A phenylalanine near the N terminus of the target, a bacterial PTS EIIA type-4 domain-containing protein, lay against two helices of the starting design, an 80-residue minibinder. All structures and binding outcomes described here were predicted by computer, and none was measured.

Target sequence: MAMKFQSVIETSKNMIKTIIVTHHTLADNLIGTAETIVGQCEHLTGIGIAENCDIETVRKRLVEMIKKFKKDGHKILILTDMFGGTPSNICLALYEPEKVEIVSGVNLPIVLKLASWRKEESQNLKEVAAKITECGRKNIFTAAEFLDL

Starting design: SRLEELRDETLAAVEEDDYDRARRASDELIRLGVERDDTYSVSILIGRMIAAAGDDPELNALLRRVMKSNGRATLRKAAQ

Modelled complex:
Amino acid sequence: MAMKFQSVIETSKNMIKTIIVTHHTLADNLIGTAETIVGQCEHLTGIGIAENCDIETVRKRLVEMIKKFKKDGHKILILTDMFGGTPSNICLALYEPEKVEIVSGVNLPIVLKLASWRKEESQNLKEVAAKITECGRKNIFTAAEFLDL
Amino acid sequence: SRLEELRDETLAAVEEDDYDRARRASDELIRLGVERDDTYSVSILIGRMIAAAGDDPELNALLRRVMKSNGRATLRKAAQ
């Protein structure tokens, strides 16, 4: 019996691994906030890039993480905070059709949607990326527009 | 708490595709949450629905209903 609000335990079979790469602590804060709402999410990993961090160490960690996930049969979705920033530039070099995709402009609805992504849903990276970006956009609006003020 | 019970009742109703019960429970959750100045349970409900909704038209409709009703109730109370 499939449940709409299934716990994180079922996501261990998800073929898609998500890496959130942001300036400073934003990635971990987004994951932590999502986990308070939907429960622990082992398929989400955060990487923060602080001022004065060793960028080469971050790049090597990311490359090794992606390599390991791919070896285990996973596809990788990378979420970044803003296009053109340091997190985005590092991740863009790792783009690989059908295996590694990058979405910029991460927000809490996007992370929530991915946190509860189940194995029974699409595991096609283009389709997942399209659905989560739509979710993110749909949740950005002014109160005046939304409430007809 | 009563707020948590109403949140959980709403979620259970959605799992059973009982949207009449879901609307009734969420309406009461919003009313009581705004009255008590405690909307955390509504926040959890909204987040869970965002995570789950996808292309499900009834769940998306409930999500929008909850967001709008909670927002309007908040504005109405603030105008007092």

That phenylalanine, target F5, was contacted by L11, V14 and E15 of binder helix 1 and by R48 and A52 of helix 3. The neighboring target K4 formed salt bridges with binder D17 and D56. Helix 3 also met target I37, P109, L112, K113 and S116, and the following loop paired binder D55 with target K131. Helix 4 lay against the target's C-terminal F141, F146, L147 and L149. Each trial was compared with the parent, the best design up to that point.

## Trial 1: position 72

R72→W was predicted to bind more weakly than the parent. Binder R72, in helix 4, had only grazed target L147 and D148, and the variant could not be placed reliably on the target. The rigid indole may have been hard to accommodate at this edge. The mutation was dropped.

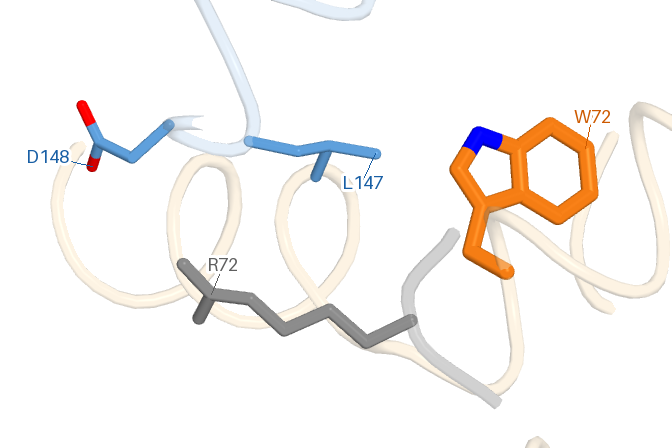
R72→W, laid onto the parent's pose near target L147 and D148, with the old side chain gray, the new one orange and target residues blue. Only one of the repeated predictions is pictured each time, with dashes for its possible hydrogen bonds; the description keeps to bonds found in a majority of the models.

## Trial 2: position 72

R72→I came out level with the parent in the prediction and was not kept. The isoleucine brushed target L147 and no longer reached D148. Since the positive charge could be removed without cost, the tryptophan result more likely reflected size or shape.

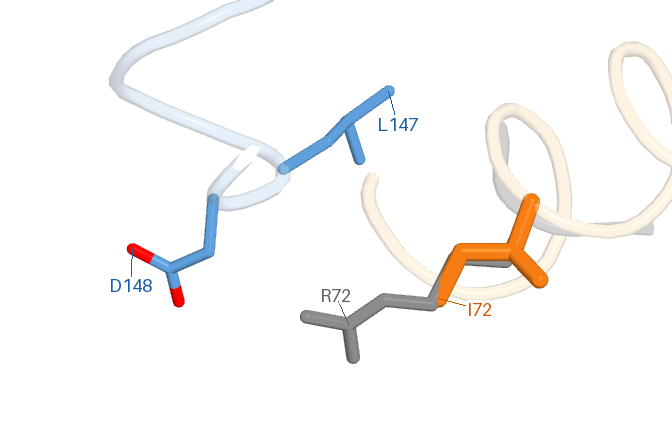
R72→I beside target L147 and D148.

## Trial 3: position 75

L75→K left predicted binding about the same. The lysine in helix 4 lay against target L149 as the leucine had, presumably using the hydrocarbon part of its side chain. Elsewhere, binder R48 gained packing on target I37, and binder Y19 lost a hydrogen bond to target K4. The parent was retained.

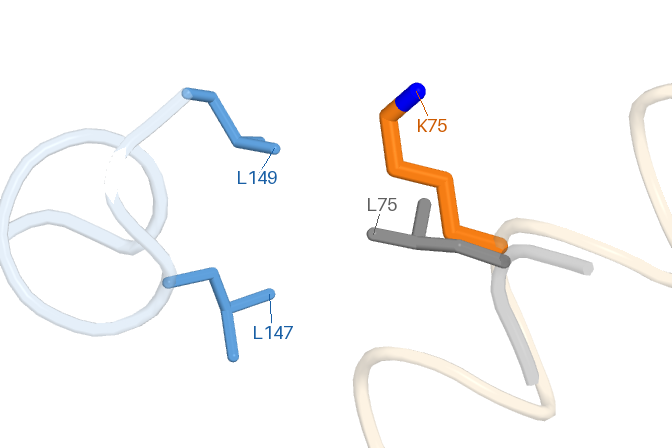
L75→K with target L147 and L149.

## Trial 4: positions 48 and 68

R48→N + K68→R came out behind in the prediction and was discarded. In the parent, binder R48 had packed against target F5 and hydrogen-bonded to the I37 backbone, while binder K68 had rested on target F146 and L147. The variant had no dependable pose. Asparagine may have been too short to replace arginine, but the effects of the two mutations could not be separated.

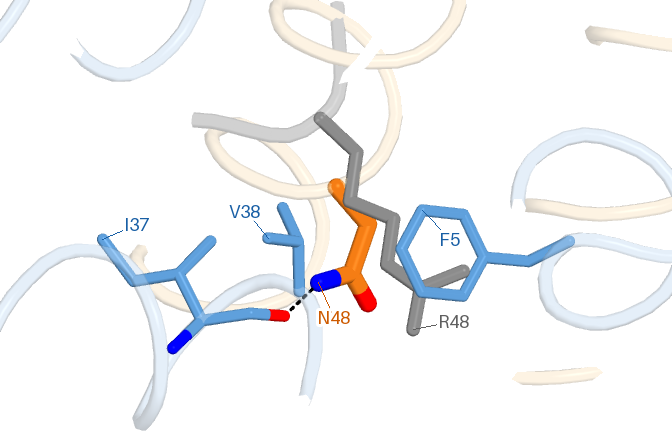
R48→N with target F5, I37 and V38.

## Trial 5: position 44

I44→M made no appreciable difference to predicted binding and was not adopted. Both side chains packed from helix 3 against target I37, suggesting that a branched or a flexible hydrophobic residue could serve. Binder R72 also gained a hydrogen bond to the target L147 backbone, without evident benefit.

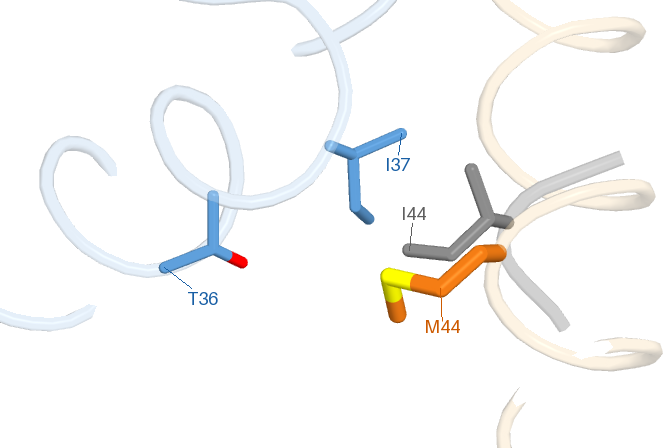
I44→M beside target T36 and I37.

## Trial 6: position 60

With N60→A, predicted binding was essentially unchanged, and the parent stayed. Binder N60, in helix 4, had made only marginal contact with target K138, and alanine made no stable contact, so the amide apparently contributed little. Small gains elsewhere, including a hydrogen bond from the binder A53 backbone to target K113, did not shift the outcome.

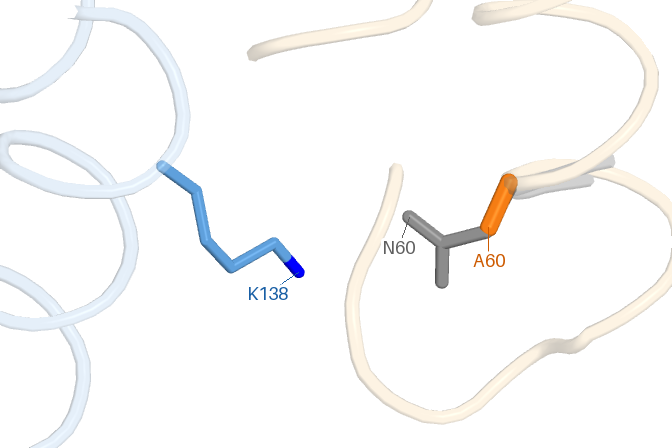
N60→A near target K138.

## Trial 7: positions 11 and 14

L11→I + V14→I tied with the parent in the prediction and was not carried forward. Both helix 1 positions still contacted target F5. Binder I14 also packed against target K4, but the backbone hydrogen bond that V14 had made to that lysine was gone. These conservative exchanges seemed to offer F5 much the same nonpolar surface.

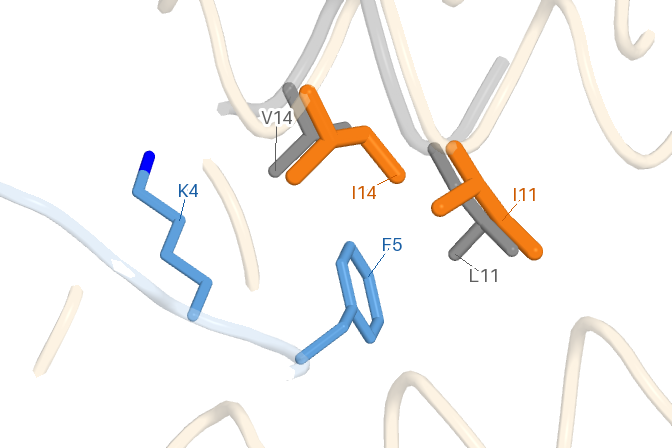
L11→I + V14→I with target K4 and F5.

## Trial 8: position 52

A52→I was predicted to bind about as tightly as the parent, which was retained. The larger side chain in helix 3 kept the contact with target F5 and added one with K4. However, target K4 lost its hydrogen bond to binder Y19 and its salt bridge to D56, and binder E15 no longer packed on F5. The gains and losses may have cancelled.

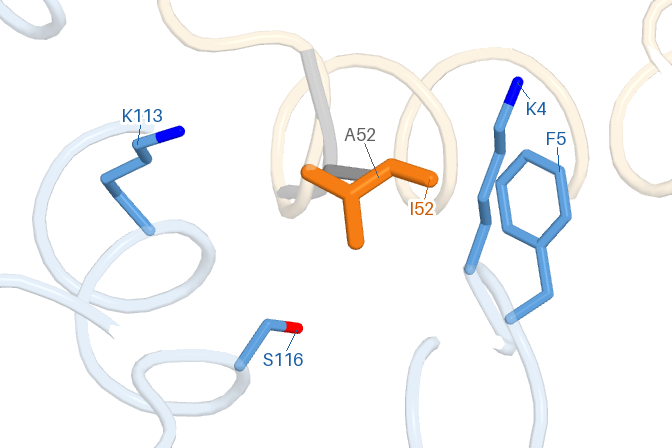
A52→I with target K4, F5, K113 and S116.

## Trial 9: position 75

L75→Y had a neutral predicted effect and was set aside. Tyrosine packed against target L149, just as leucine and lysine had. The acceptance of aliphatic, basic and aromatic side chains suggested a loose contact with little demand for a particular shape.

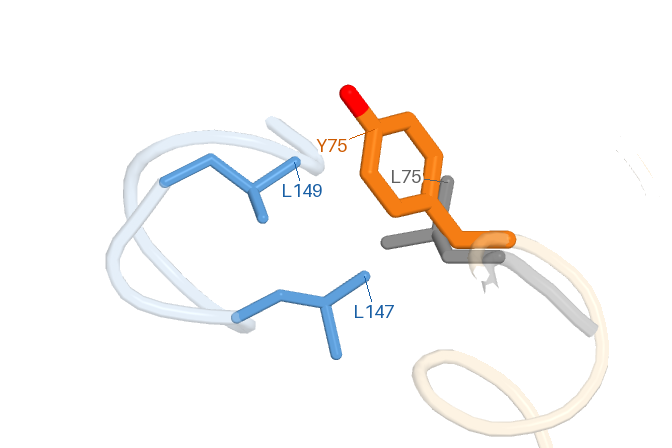
L75→Y with target L147 and L149.

## Trial 10: position 54

G54→W was predicted to bind more tightly and became the new parent. The glycine, in the loop after helix 3, had scarcely reached target K113. Tryptophan packed against target K113, W117, E121 and K131 and hydrogen-bonded to the K113 backbone. The backbones of binder I50 and A53 also gained hydrogen bonds to K113, while that of binder V14 lost its bond to target K4.

The indole probably filled a surface that glycine had left uncovered. A broad ring suits such a patch because it can lie against both another aromatic residue and the hydrocarbon stems of lysine and glutamate.

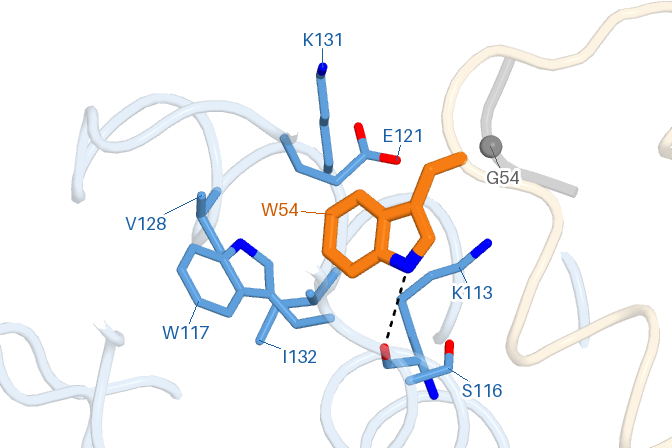
G54→W among target K113, W117, E121, K131 and I132.

## Trial 11: positions 59 and 75

L59→E + L75→E came out far behind in the prediction and was rejected. These helix 4 leucines had packed against target F5 and L149, respectively, and no reliable pose was found once both were acidic. Burying a carboxylate beside F5 could have been costly. Position 75 had tolerated other residues but had not been tried with a negative charge, so either mutation could have contributed.

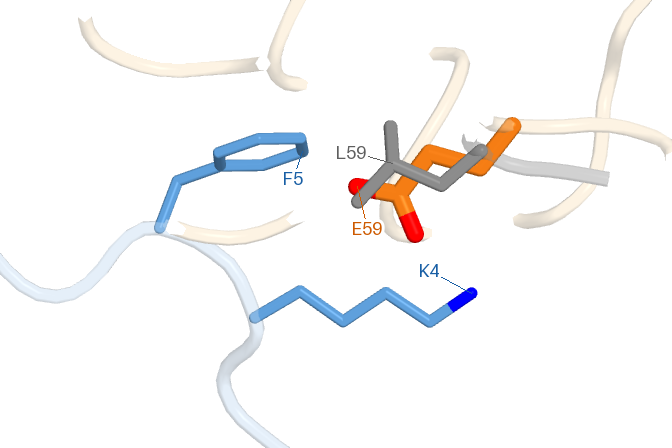
L59→E near target K4 and F5.

## Trial 12: position 51

A51→Y was predicted to bind more weakly, so alanine stayed. Binder A51, in helix 3, had packed against target L112 and made a backbone hydrogen bond to S116. Tyrosine kept that bond and lost L112, instead contacting target F5, Q6, V38, A115 and S116 and hydrogen-bonding to the Q6 and V8 backbones. The wider contacts did not explain the outcome, although a large ring may have been a strained fit where a methyl group had sufficed.

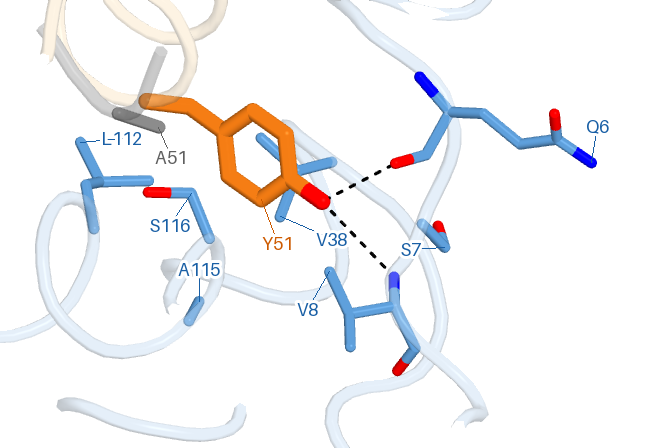
A51→Y among target Q6, V8, V38, L112, A115 and S116.

## Trial 13: position 15

E15→D produced no clear change in predicted binding and was not kept. Binder E15 had packed against target M3, K4 and F5 and hydrogen-bonded to the K4 and F5 backbones. The shorter aspartate retained only the K4 backbone bond and the F5 packing, and binder D17 lost its salt bridge to K4. The missing contacts appeared dispensable.

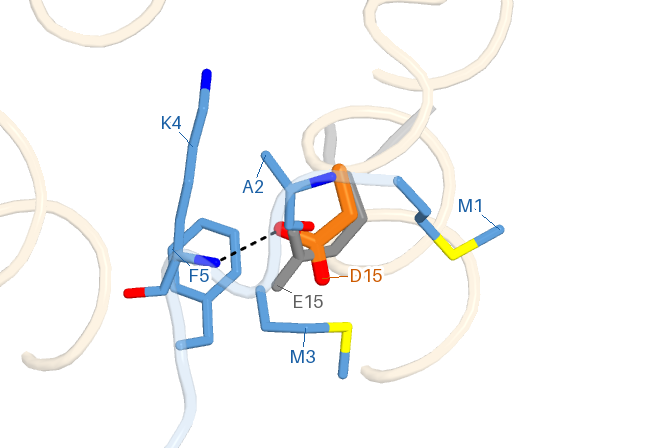
E15→D along target residues M1 to F5.

## Trial 14: positions 11 and 15

L11→E + E15→D came out ahead in the prediction, and both mutations entered the parent. Binder E11 packed against target F5, as leucine had. Binder D15 touched target M3 and hydrogen-bonded to the K4 backbone but no longer met F5, which gained a contact with binder M49.

Because E15→D alone had been neutral in the same parent, the gain appeared to require L11→E, by itself or together with the aspartate. The contacts did not make the reason clear. Added negative charge near target K4 might have helped, although E11 formed no salt bridge.

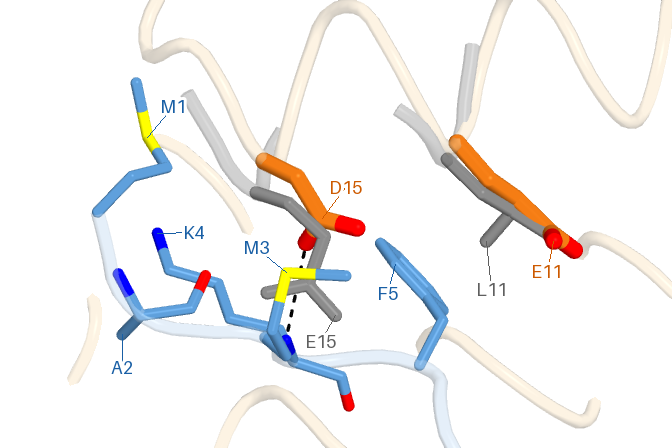
L11→E + E15→D along target residues M1 to F5.

## Trial 15: position 68

K68→M weakened predicted binding and was dropped. Binder K68 had spanned target F146 and L147, whereas methionine met only F146. The hydrogen bond from the binder A53 backbone to target K113 also disappeared. Greater hydrophobicity was no advantage here, and the lysine's reach, or its charge near the target's acidic C terminus, may have mattered.

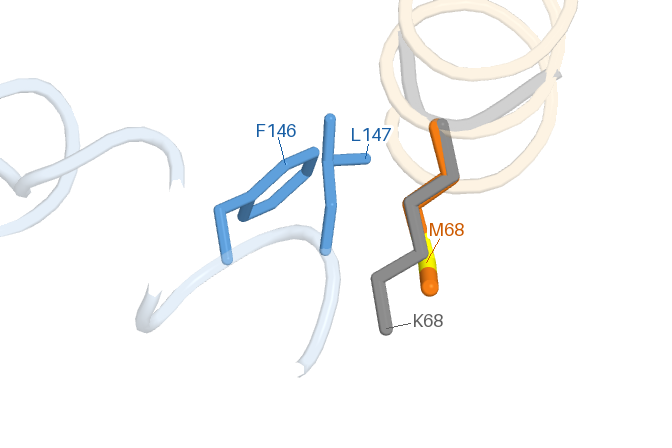
K68→M with target F146 and L147.

## Trial 16: position 48

R48→Q fell behind the parent in the prediction, and arginine was retained. Binder R48 had packed against target F5 and I37 and donated a hydrogen bond to the I37 backbone. Glutamine kept only the F5 contact. Arginine's length probably let it link these two parts of the target, consistent with the weaker prediction for the earlier variant that carried the still shorter asparagine.

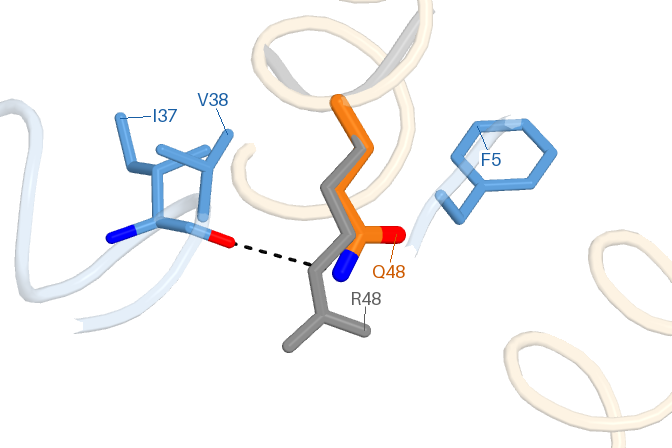
R48→Q with target F5, I37 and V38.

## Trial 17: position 64

For R64→K, the prediction was on a par with the parent, which stayed in place. Binder R64, in helix 4, had packed against target F146 while sitting close to the like charge of K138. Lysine avoided that close approach but made only glancing contact with F146. Reduced repulsion may have offset the poorer packing.

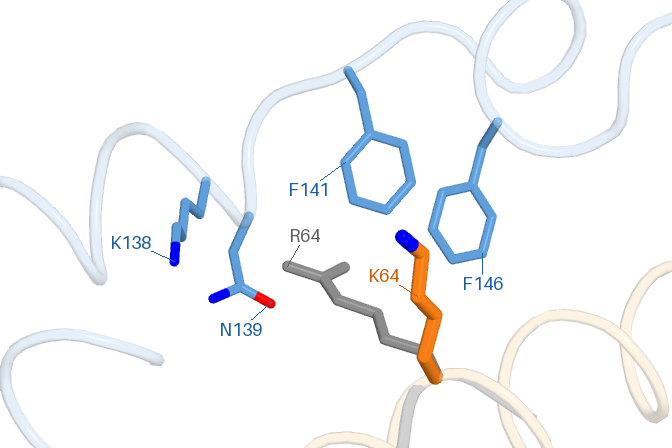
R64→K with target K138, N139, F141 and F146.

## Trial 18: position 60

N60→E was predicted to bind more tightly and was kept. Binder N60 had no stable target contact in this parent, whereas glutamate formed a salt bridge with target K138. Alanine had been neutral here in the starting design, so the benefit probably came from the added charge. It came despite the loss of the salt bridge between binder D17 and target K4 and of the binder A51 backbone bond to target S116.

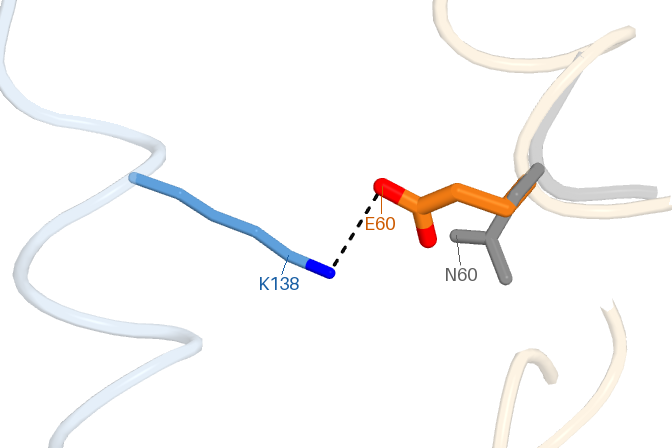
N60→E beside target K138.

## The final design

The best design carried L11→E + E15→D + G54→W + N60→E. It came out far ahead of the starting design in the prediction, and its interface was modelled with confidence.

Final design: SRLEELRDETEAAVDEDDYDRARRASDELIRLGVERDDTYSVSILIGRMIAAAWDDPELEALLRRVMKSNGRATLRKAAQ

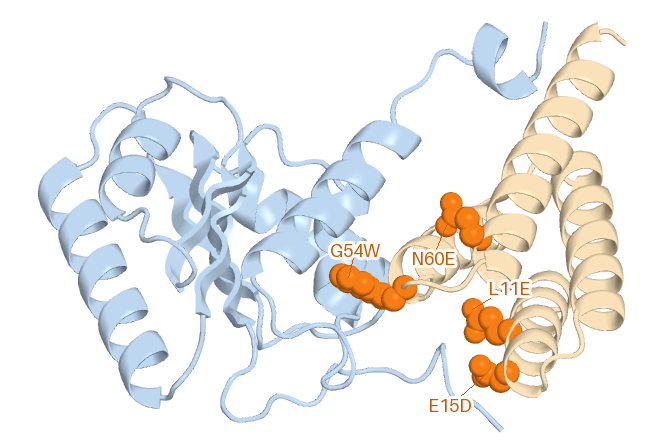
The whole final complex, with the target pale blue, the binder pale orange and the side chains that differ from the start shown as orange spheres.

## What the target favored

The predictions favored a binder that enclosed target F5, using V14, M49, A52, L59 and the hydrocarbon portions of E11 and R48. Arginine was preferred at binder position 48, where it also reached the target I37 backbone. A tryptophan at binder position 54 was favored for covering target K113, W117, E121, K131 and I132, and a lysine at 68 for spanning target F146 and L147.

Acidic residues suited the target's lysines, with binder D56 paired to K4, D55 to K131 and E60 to K138. The combination of E11 and D15 was also favored beside the target's N terminus. Binder positions 44, 52 and 64 accepted the modest changes tried, and 75 accepted lysine or tyrosine.

The predictions argued against large aromatic residues at binder positions 51 and 72, a shorter side chain at 48, methionine at 68, and replacing both L59 and L75 with glutamate. Extra contacts alone did not ensure tighter predicted binding. The most readily explained gains came where a residue that had hardly engaged the target was replaced by one matching the shape or charge of the surface opposite it.